The target is a ferrous iron transporter FeoA-like domain-containing protein from the Cyanobacteriota/Melainabacteria group.

Target sequence: MLANTGFLNQMLVAGTAQTIDHFPEGTVVEVHAIRGDRQLCKRIESMGLIPGKQVKVLKNRGRGLLLKCENTRLALRLSPAFVLEAVLPDS

Starting minibinder: MKRLVDLSKVELTKNNKIVLTHENGNKAILSLDEDGDIVLKRVEDPDDKVVFLGYESVKEVLEFFPEFFDESYTPSLVLQ

Predicted complex (target, then binder):
């Protein structure tokens, strides 16, 4: 395990896409891409989690994420069947 | 109706819910919504709602909220 390498990647450049589990708790990120199971992706998008949306990482528990998207808290389970990529926003 | 449950083994269905009662009287409720997603609500703060997408078990949900395993909370299963 490479300690602190993940934090340096998060500090590099706005617009560099990473899977959302690379961002520490408290980070506001912009959704870049959502791929995976069609039904899950449709439900996530219906909740407003779409490319271009800014969300805050509230908790990162390795197997799952708690995100704040506008006025809703969403808990997502990461798996090989579900990929969520994000970037640091310009502002 | 109140029935003690083992949070690591309990299963939510459309016909039940889990009520987590704190010794101070506060309550949290785990249930399935009309879309089949697990939802956590707090009676004393209804705006503090969490929707769990892609989760299959109560144990997985409560790993985000480990305080509910503390002895200050009494879990019970309520039939609807």
């Amino acid at each position: 395990m490479l300690a602190n390498t993940g934090f340096l990647n998060q500090m590099l450049v706005a617009g560099t896409a990473q899977t959302i589990d690379h961002f520490p708790e408290g980070t506001v990120v912009e959704v870049h891409a959502i791929r995976g199971d069609r039904q899950l992706c449709k439900r996530i998008e219906s909740m407003g989690l779409i490319p271009g949306k800014q969300v805050k990482v509230l908790k990162n528990r390795g197997r799952g994420l708690l995100l704040k998207c506008e006025n809703t808290r969403l808990a997502l389970r990461l798996s090989p069947a579900f990929v969520l990529e994000a970037v640091l926003p310009d502002s | 109706m109140k029935r003690l449950v083992d949070l690591s083994k309990v299963e939510l269905t459309k016909n039940n819910k889990i009520v987590l009662t704190h010794e101070n009287g506060n309550k949290a409720i785990l249930s399935l919504d009309e879309d089949g997603d697990i939802v956590l609500k707090r009676v004393e703060d209804p705006d503090d709602k969490v929707v769990f997408l892609g989760y299959e078990s109560v144990k997985e949900v409560l790993e985000f909220f480990p305080e509910f395993f503390d002895e200050s909370y009494t879990p019970s299963l309520v039939l609807q």

All structures and binding outcomes described here are computed predictions, and none has been measured.

## Mutant 1

The binder swaps Leu53→His/Phe64→Arg rank about level with the starting design, which remains the reference. In strand 4, His53 gives up leucine's contact with target Met47 but reaches Leu40 and Arg43. In the binder's helix, Arg64 loses the ring's packing against target Lys59, Leu65 and Leu66 and gains a backbone hydrogen bond with Arg61. Gains and losses may cancel.

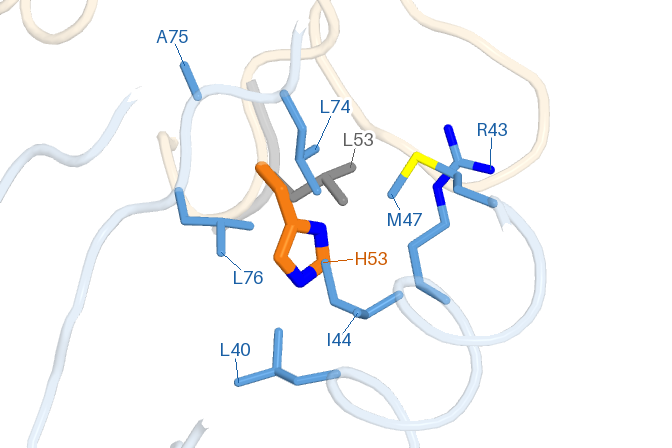
Leu53→His beside target Ile44, Met47 and Leu76, with the old side chain gray, the new one orange and target residues blue. Throughout, dashed lines are the polar contacts of just the one model drawn; a bond that most other predictions lack is treated as absent in the text.

## Mutant 2

Ala28→Gln/Asp47→Ser ranks better, and both swaps pass into the new reference. Their own contacts do not explain the gain: position 28 in strand 2 has no lasting partner on the target, and Ser47, in a loop, only grazes target Asn71. The effect may be indirect, since binder Lys49 now rests on target Thr72 and pairs its backbone with that of Arg73.

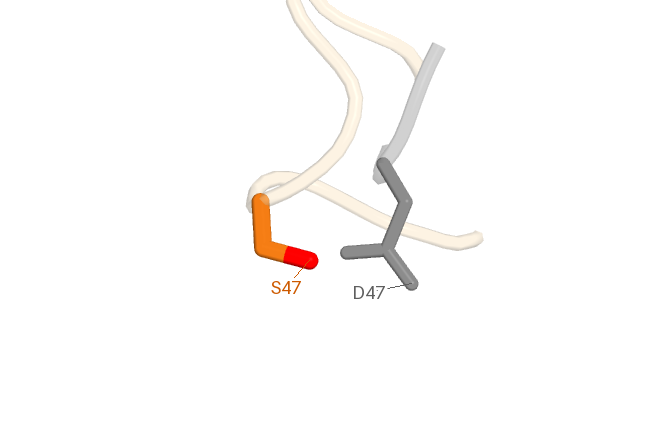
Asp47→Ser, with no target residue near enough to show.

## Mutant 3

Tyr55→Arg/Glu60→Ala leaves the ranking essentially unchanged and is not kept. The binder's loop tyrosine lies against target Ala75, Leu76 and Arg77, whereas its replacement finds no stable partner. Alanine in the helix also removes a salt bridge to target Arg77. New bridges from binder Glu56 and Asp33, to target Arg77 and Arg43 respectively, may compensate.

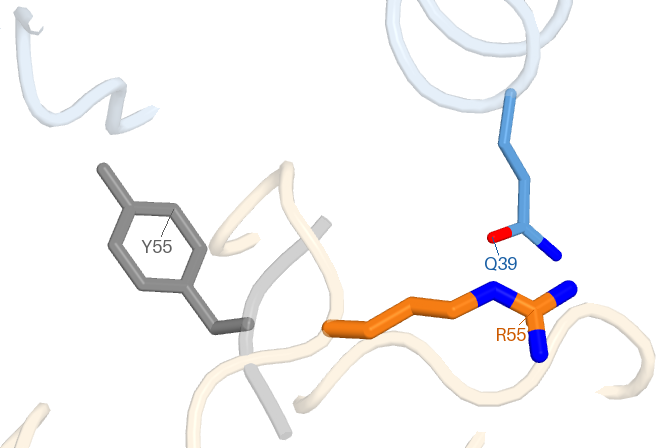
Tyr55→Arg, with the old binder overlaid on the new pose and target Gln39 shown.

## Mutant 4

Asp48→Glu/Tyr55→Ala/Glu67→Leu is predicted to weaken binding greatly. Glu48 preserves the salt bridge from strand 4 to target Arg73. Ala55, however, loses all of tyrosine's contacts, and the loop residue Leu67 cannot form glutamate's salt bridges with target Lys59 and Arg61. Losing both attachments, with no new charge pair in return, is a plausible cause.

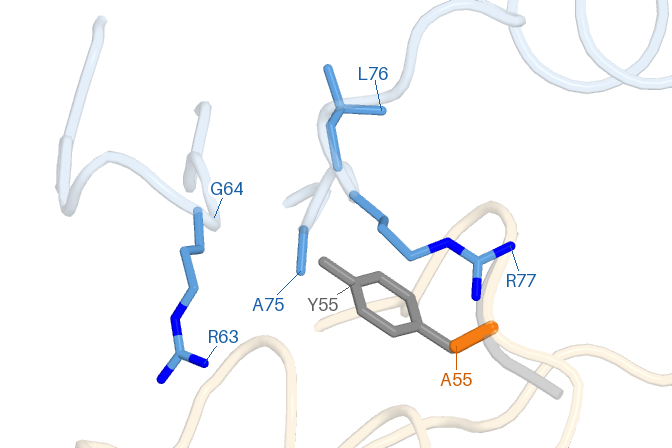
Tyr55→Ala opposite target Ala75, Leu76 and Arg77.

## Mutant 5

With Asp48→Glu/Tyr55→Phe/Pro66→Ala, the design ranks much as before, so the reference stands. Glu48 again pairs with target Arg73, and the binder's loop position 66 makes no sustained contact. Phe55 keeps the ring against target Ala75, Leu76 and Arg77 without tyrosine's hydrogen bond, which suggests that this bond is dispensable here.

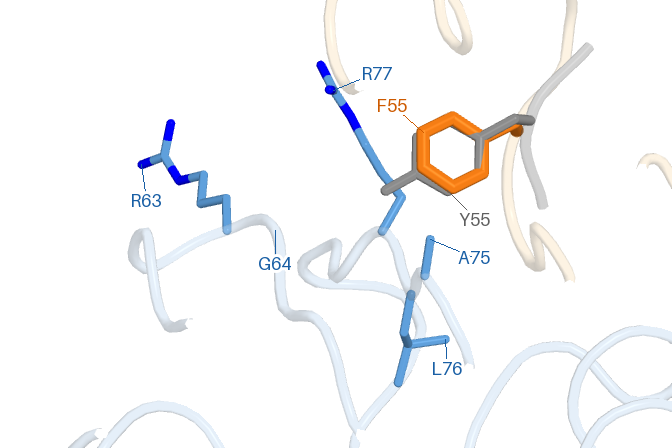
Tyr55→Phe against target Ala75, Leu76 and Arg77.

## Mutant 6

Lys49→Arg/Phe65→Tyr makes no appreciable difference to predicted binding and is not adopted. Arg49 leaves target Thr72 but holds the backbone hydrogen bond with Arg73. In the loop after the binder's helix, Tyr65 still covers target Gly64 and Ala75 and now hydrogen-bonds to the backbone of Leu65. Both swaps conserve the character of the side chain, which may be why they are tolerated.

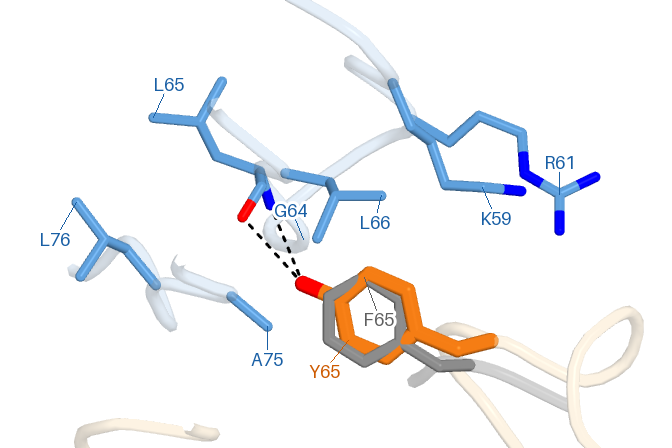
Phe65→Tyr among target Lys59, Gly64, Leu65 and Ala75.

## Mutant 7

Leu53→Lys/Phe64→Leu ranks worse than the reference. Lys53 loses the hydrophobic contact with target Ile44 and brings a positive charge close to Arg43, whose salt bridge with binder Asp37 disappears. Leu64 retains target Arg63 as a neighbour but no longer reaches Arg77. Repulsion at Lys53 is a likely contributor, although the two swaps cannot be separated.

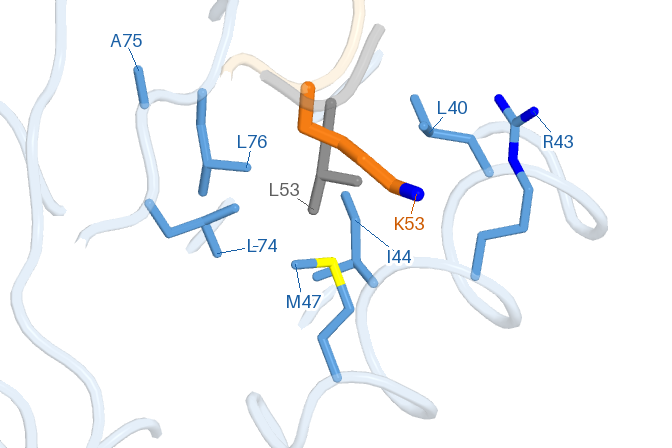
Leu53→Lys near target Arg43, Ile44 and Leu76.

## Mutant 8

The triple swap Ser47→Glu/Asp48→Ser/Lys49→Phe ranks lower. Just before strand 4, Glu47 brushes target Asn71 as lightly as serine does. Within the strand, Ser48 forfeits the salt bridge to target Arg73, and Phe49 keeps its backbone bond but loses touch with target Thr72. Together these losses may loosen this end of the strand.

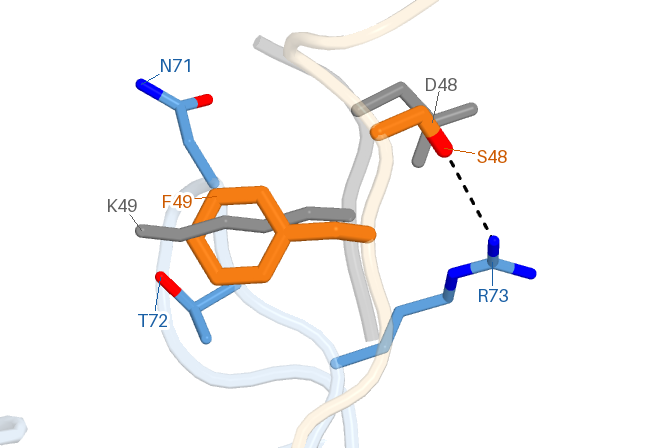
Asp48→Ser and Lys49→Phe alongside target Asn71, Thr72 and Arg73.

## Mutant 9

Asp37→Arg/Lys49→Tyr/Leu53→Met ranks far worse. In strand 3, Arg37 turns a salt bridge with target Arg43 into a meeting of like charges. Tyr49 preserves lysine's contacts, while Met53 shifts from target Leu76 toward the helix residues Arg43 and Met47. The charge reversal is the most evident suspect, though it is not tested alone.

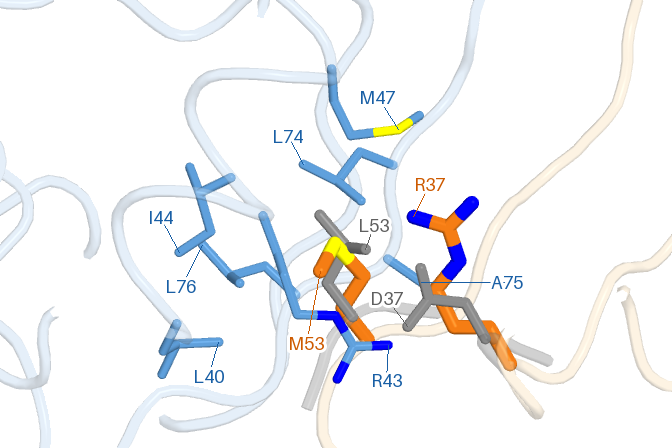
Asp37→Arg and Leu53→Met by target Arg43, Ile44 and Met47.

## Mutant 10

Asp35→Asn/Lys49→Ala/Phe52→Trp is predicted to weaken binding. The loop residue Asn35 lies against target Arg43 but offers it no negative charge. Ala49 keeps the backbone pairing and loses contact with target Thr72, while Trp52 sits on target Ala75 as phenylalanine does. Lost charge, lost packing or added bulk in strand 4 could each contribute.

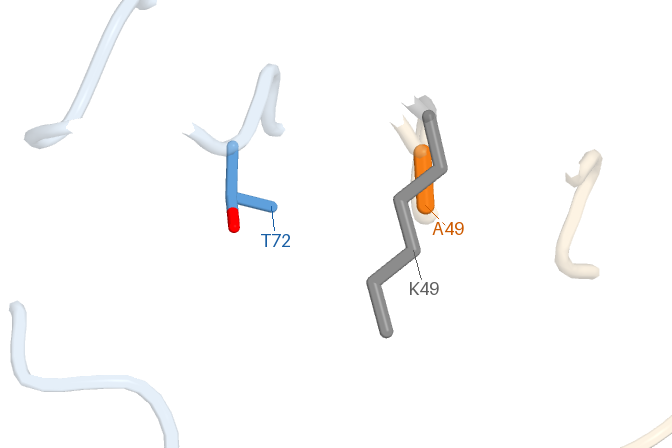
Lys49→Ala next to target Thr72.

## Mutant 11

With Arg42→Leu/Ser47→Phe/Lys49→Leu, the binder ranks much lower. Leu42 removes a positive charge in strand 3 near target Arg73, which would ordinarily seem helpful. Yet Phe47 finds no stable target contact, and Leu49 loses both the packing against target Thr72 and the backbone bond with Arg73. Frayed strand pairing may play a part, but the contacts do not clearly account for so large a fall.

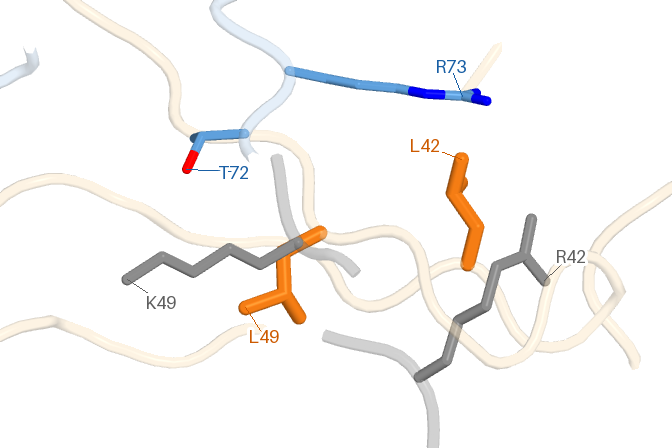
Arg42→Leu and Lys49→Leu near target Thr72 and Arg73.

## Mutant 12

Tyr55→Leu/Glu60→Ala/Phe65→Gly ranks far worse than the reference. No reliable bound arrangement emerges, so the new contacts are unknown. The swaps remove a salt bridge to target Arg77 and two rings that between them cover target Gly64, Leu65 and Ala75 through Arg77. Mutant 3 tolerates swaps at binder positions 55 and 60, so the added loss of Phe65 may be more than this region can absorb.

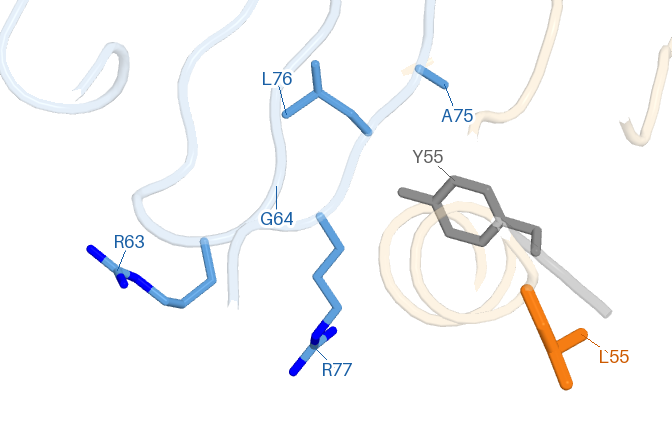
Tyr55→Leu with target Ala75, Leu76 and Arg77.

## Mutant 13

Asp37→Tyr/Lys49→Ala/Glu60→Leu ranks on a par with the reference and does not replace it. Tyr37 trades its predecessor's salt bridge for packing against target Leu40 and Arg43, and binder Asp33 supplies a substitute bridge. Ala49 and Leu60 retain only glancing contact with target Arg73 and Arg77, respectively. Lys49 and Glu60 thus appear dispensable in this combination, perhaps because the new contacts offset their loss.

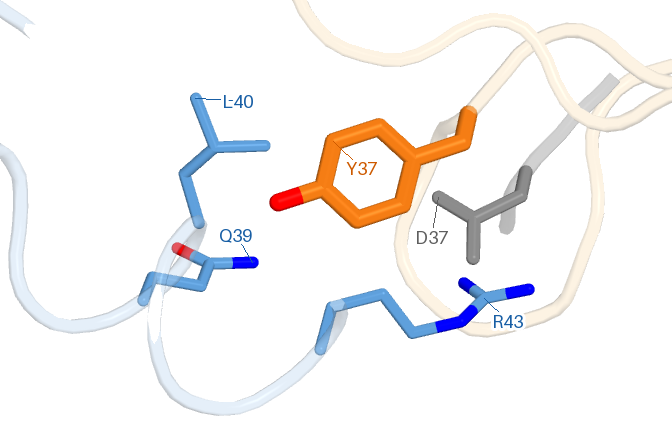
Asp37→Tyr facing target Gln39, Leu40 and Arg43.

## Mutant 14

Ser57→Thr/Phe64→Asp/Leu79→Lys is predicted to strengthen binding greatly and becomes the reference. Where phenylalanine merely leans on target Arg63 and Arg77, Asp64 forms salt bridges with both and adds a backbone hydrogen bond with target Lys59. Its helix neighbours Glu60 and Glu63 also gain contacts with target Arg77.

Neither binder position 57, in a loop, nor 79, in strand 5, steadily contacts the target before or after. The acidic cluster facing the two arginines is therefore the likeliest source of the gain, although no mutant isolates Asp64.

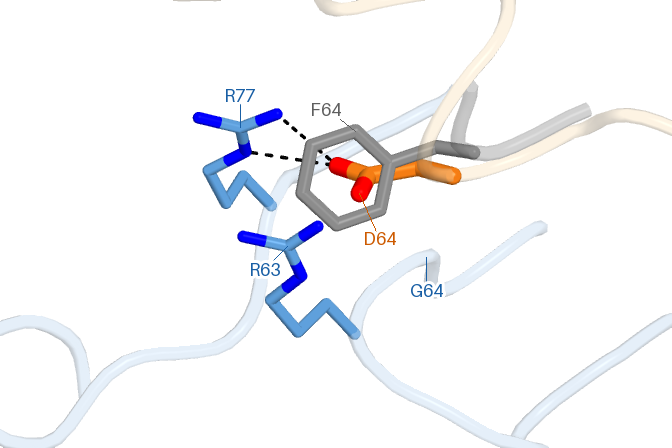
Phe64→Asp with target Arg63, Gly64 and Arg77.

## Mutant 15

Lys49→Glu/Val51→Gln ranks lower than the updated reference. Glu49 loses the contact with target Thr72 and the backbone bond with Arg73, and forms no salt bridge despite its complementary charge. Further along strand 4, Gln51 keeps valine's backbone bonds but sets a polar amide against target Met47. Poorer strand pairing and a poorer hydrophobic match may both matter.

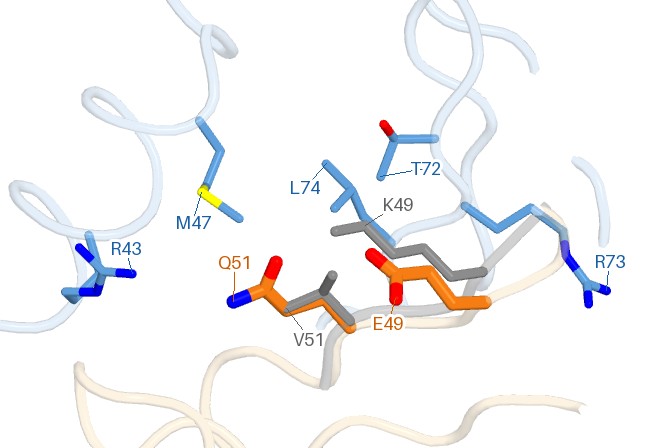
Lys49→Glu and Val51→Gln beside target Met47, Thr72 and Arg73.

## Mutant 16

For Phe52→Met/Tyr55→Phe/Glu60→Met, the prediction is weaker binding. Met52 still meets target Ala75, and Phe55 keeps its ring packed but lacks the hydrogen bond to the backbone of target Arg77. Met60 touches that arginine without glutamate's salt bridge or hydrogen bond. Earlier mutants tolerate Phe55 and the removal of Glu60, so these polar contacts may count for more in this reference, or the ring of Phe52 may be missed.

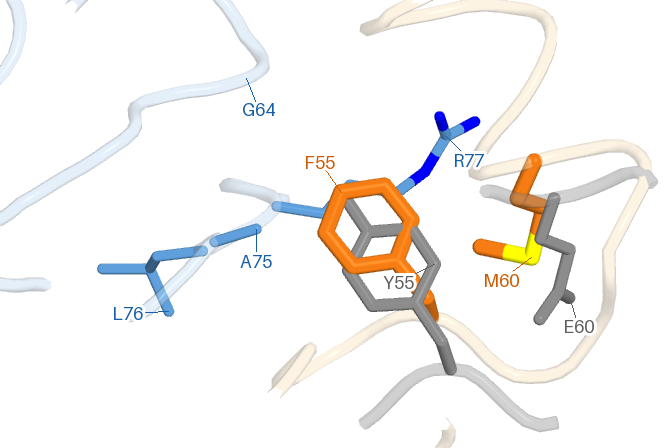
Tyr55→Phe and Glu60→Met around target Leu76 and Arg77.

## Mutant 17

Asp48→Ser/Glu67→Tyr ranks about the same, leaving the reference in place. Ser48 gives up the salt bridge to target Arg73, while Tyr67 lies against target Lys59 as glutamate does. That bridge seems expendable here, which cautions against blaming Ser48 alone for the result of mutant 8.

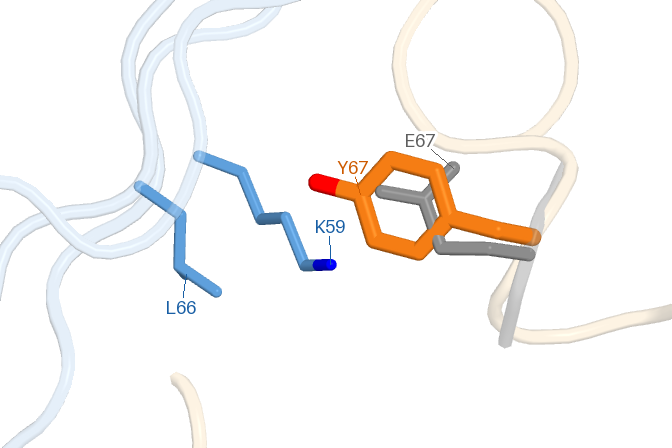
Glu67→Tyr near target Lys59 and Leu66.

## Mutant 18

Asp37→Gln/Phe52→Leu/Glu63→Arg ranks far lower. Gln37 touches target Arg43 without a salt bridge, and Leu52 stays on target Ala75. In the binder's helix, replacing Glu63 removes bridges to the target's Arg63 and Arg77 and puts a positive charge beside the latter. Losing charge complementarity at two separate sites probably explains much of the drop.

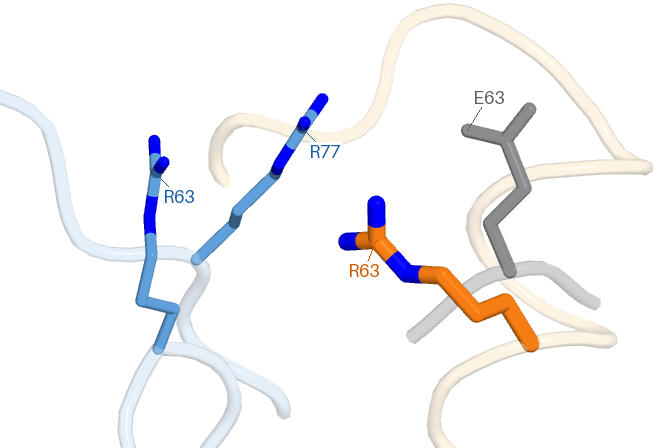
Binder Glu63→Arg opposite target Arg63 and Arg77.

## Mutant 19

The strand 3 swaps Lys41→Gln/Arg42→Asp rank worse. Position 41 has no lasting target contact in either form, and Asp42 removes a like charge near target Arg73 without pairing with it. Farther away, binder Tyr55 and Asp64 lose hydrogen bonds with target Arg77 and Lys59, respectively. The local contacts leave the result unexplained, and the cost may be indirect.

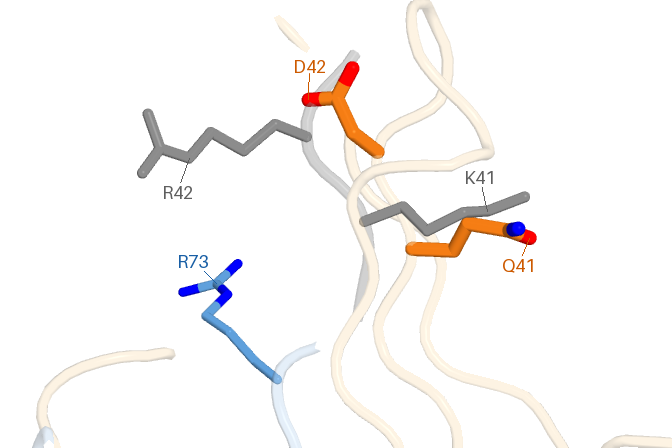
Lys41→Gln and Arg42→Asp with target Arg73.

## What the predictions favor

The best design is mutant 14, which carries Ala28→Gln/Asp47→Ser/Ser57→Thr/Phe64→Asp/Leu79→Lys. It ranks far higher than the start, and its interface is predicted with confidence.

Final sequence: MKRLVDLSKVELTKNNKIVLTHENGNKQILSLDEDGDIVLKRVEDPSDKVVFLGYETVKEVLEDFPEFFDESYTPSLVKQ

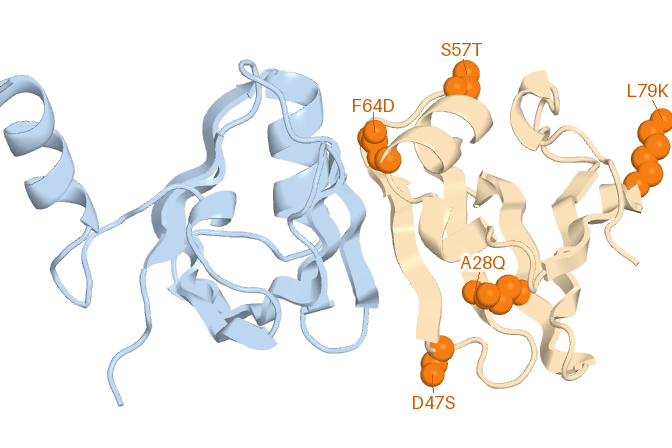
The final complex, with the target pale blue, the binder pale orange and side chains that differ from the start as orange spheres.

The predictions favor a binder that pairs a strand with the target's sheet and surrounds it with acidic groups. Binder positions 49, 51 and 53 supply backbone hydrogen bonds to target Arg73 and Ala75. Nonpolar Val51 and Leu53 suit the patch formed by target Ile44, Met47 and Leu76. Aromatic rings at binder positions 52, 55 and 65 cover the neighbouring surface, with phenylalanine or tyrosine accepted at the last two. Every mutant replacing Phe52 ranks lower, though always alongside other swaps.

Around this core, the favored side chains answer the target's arginines: binder Asp35 and Asp37 face target Arg43, while binder Glu60, Glu63 and Asp64 engage the site formed by target Arg63 and Arg77. Individual salt bridges can sometimes be spared. The predictions argue against placing lysine or arginine at binder positions 37, 53 or 63, close to these target charges, and against stripping several ring contacts and salt bridges from one region at once.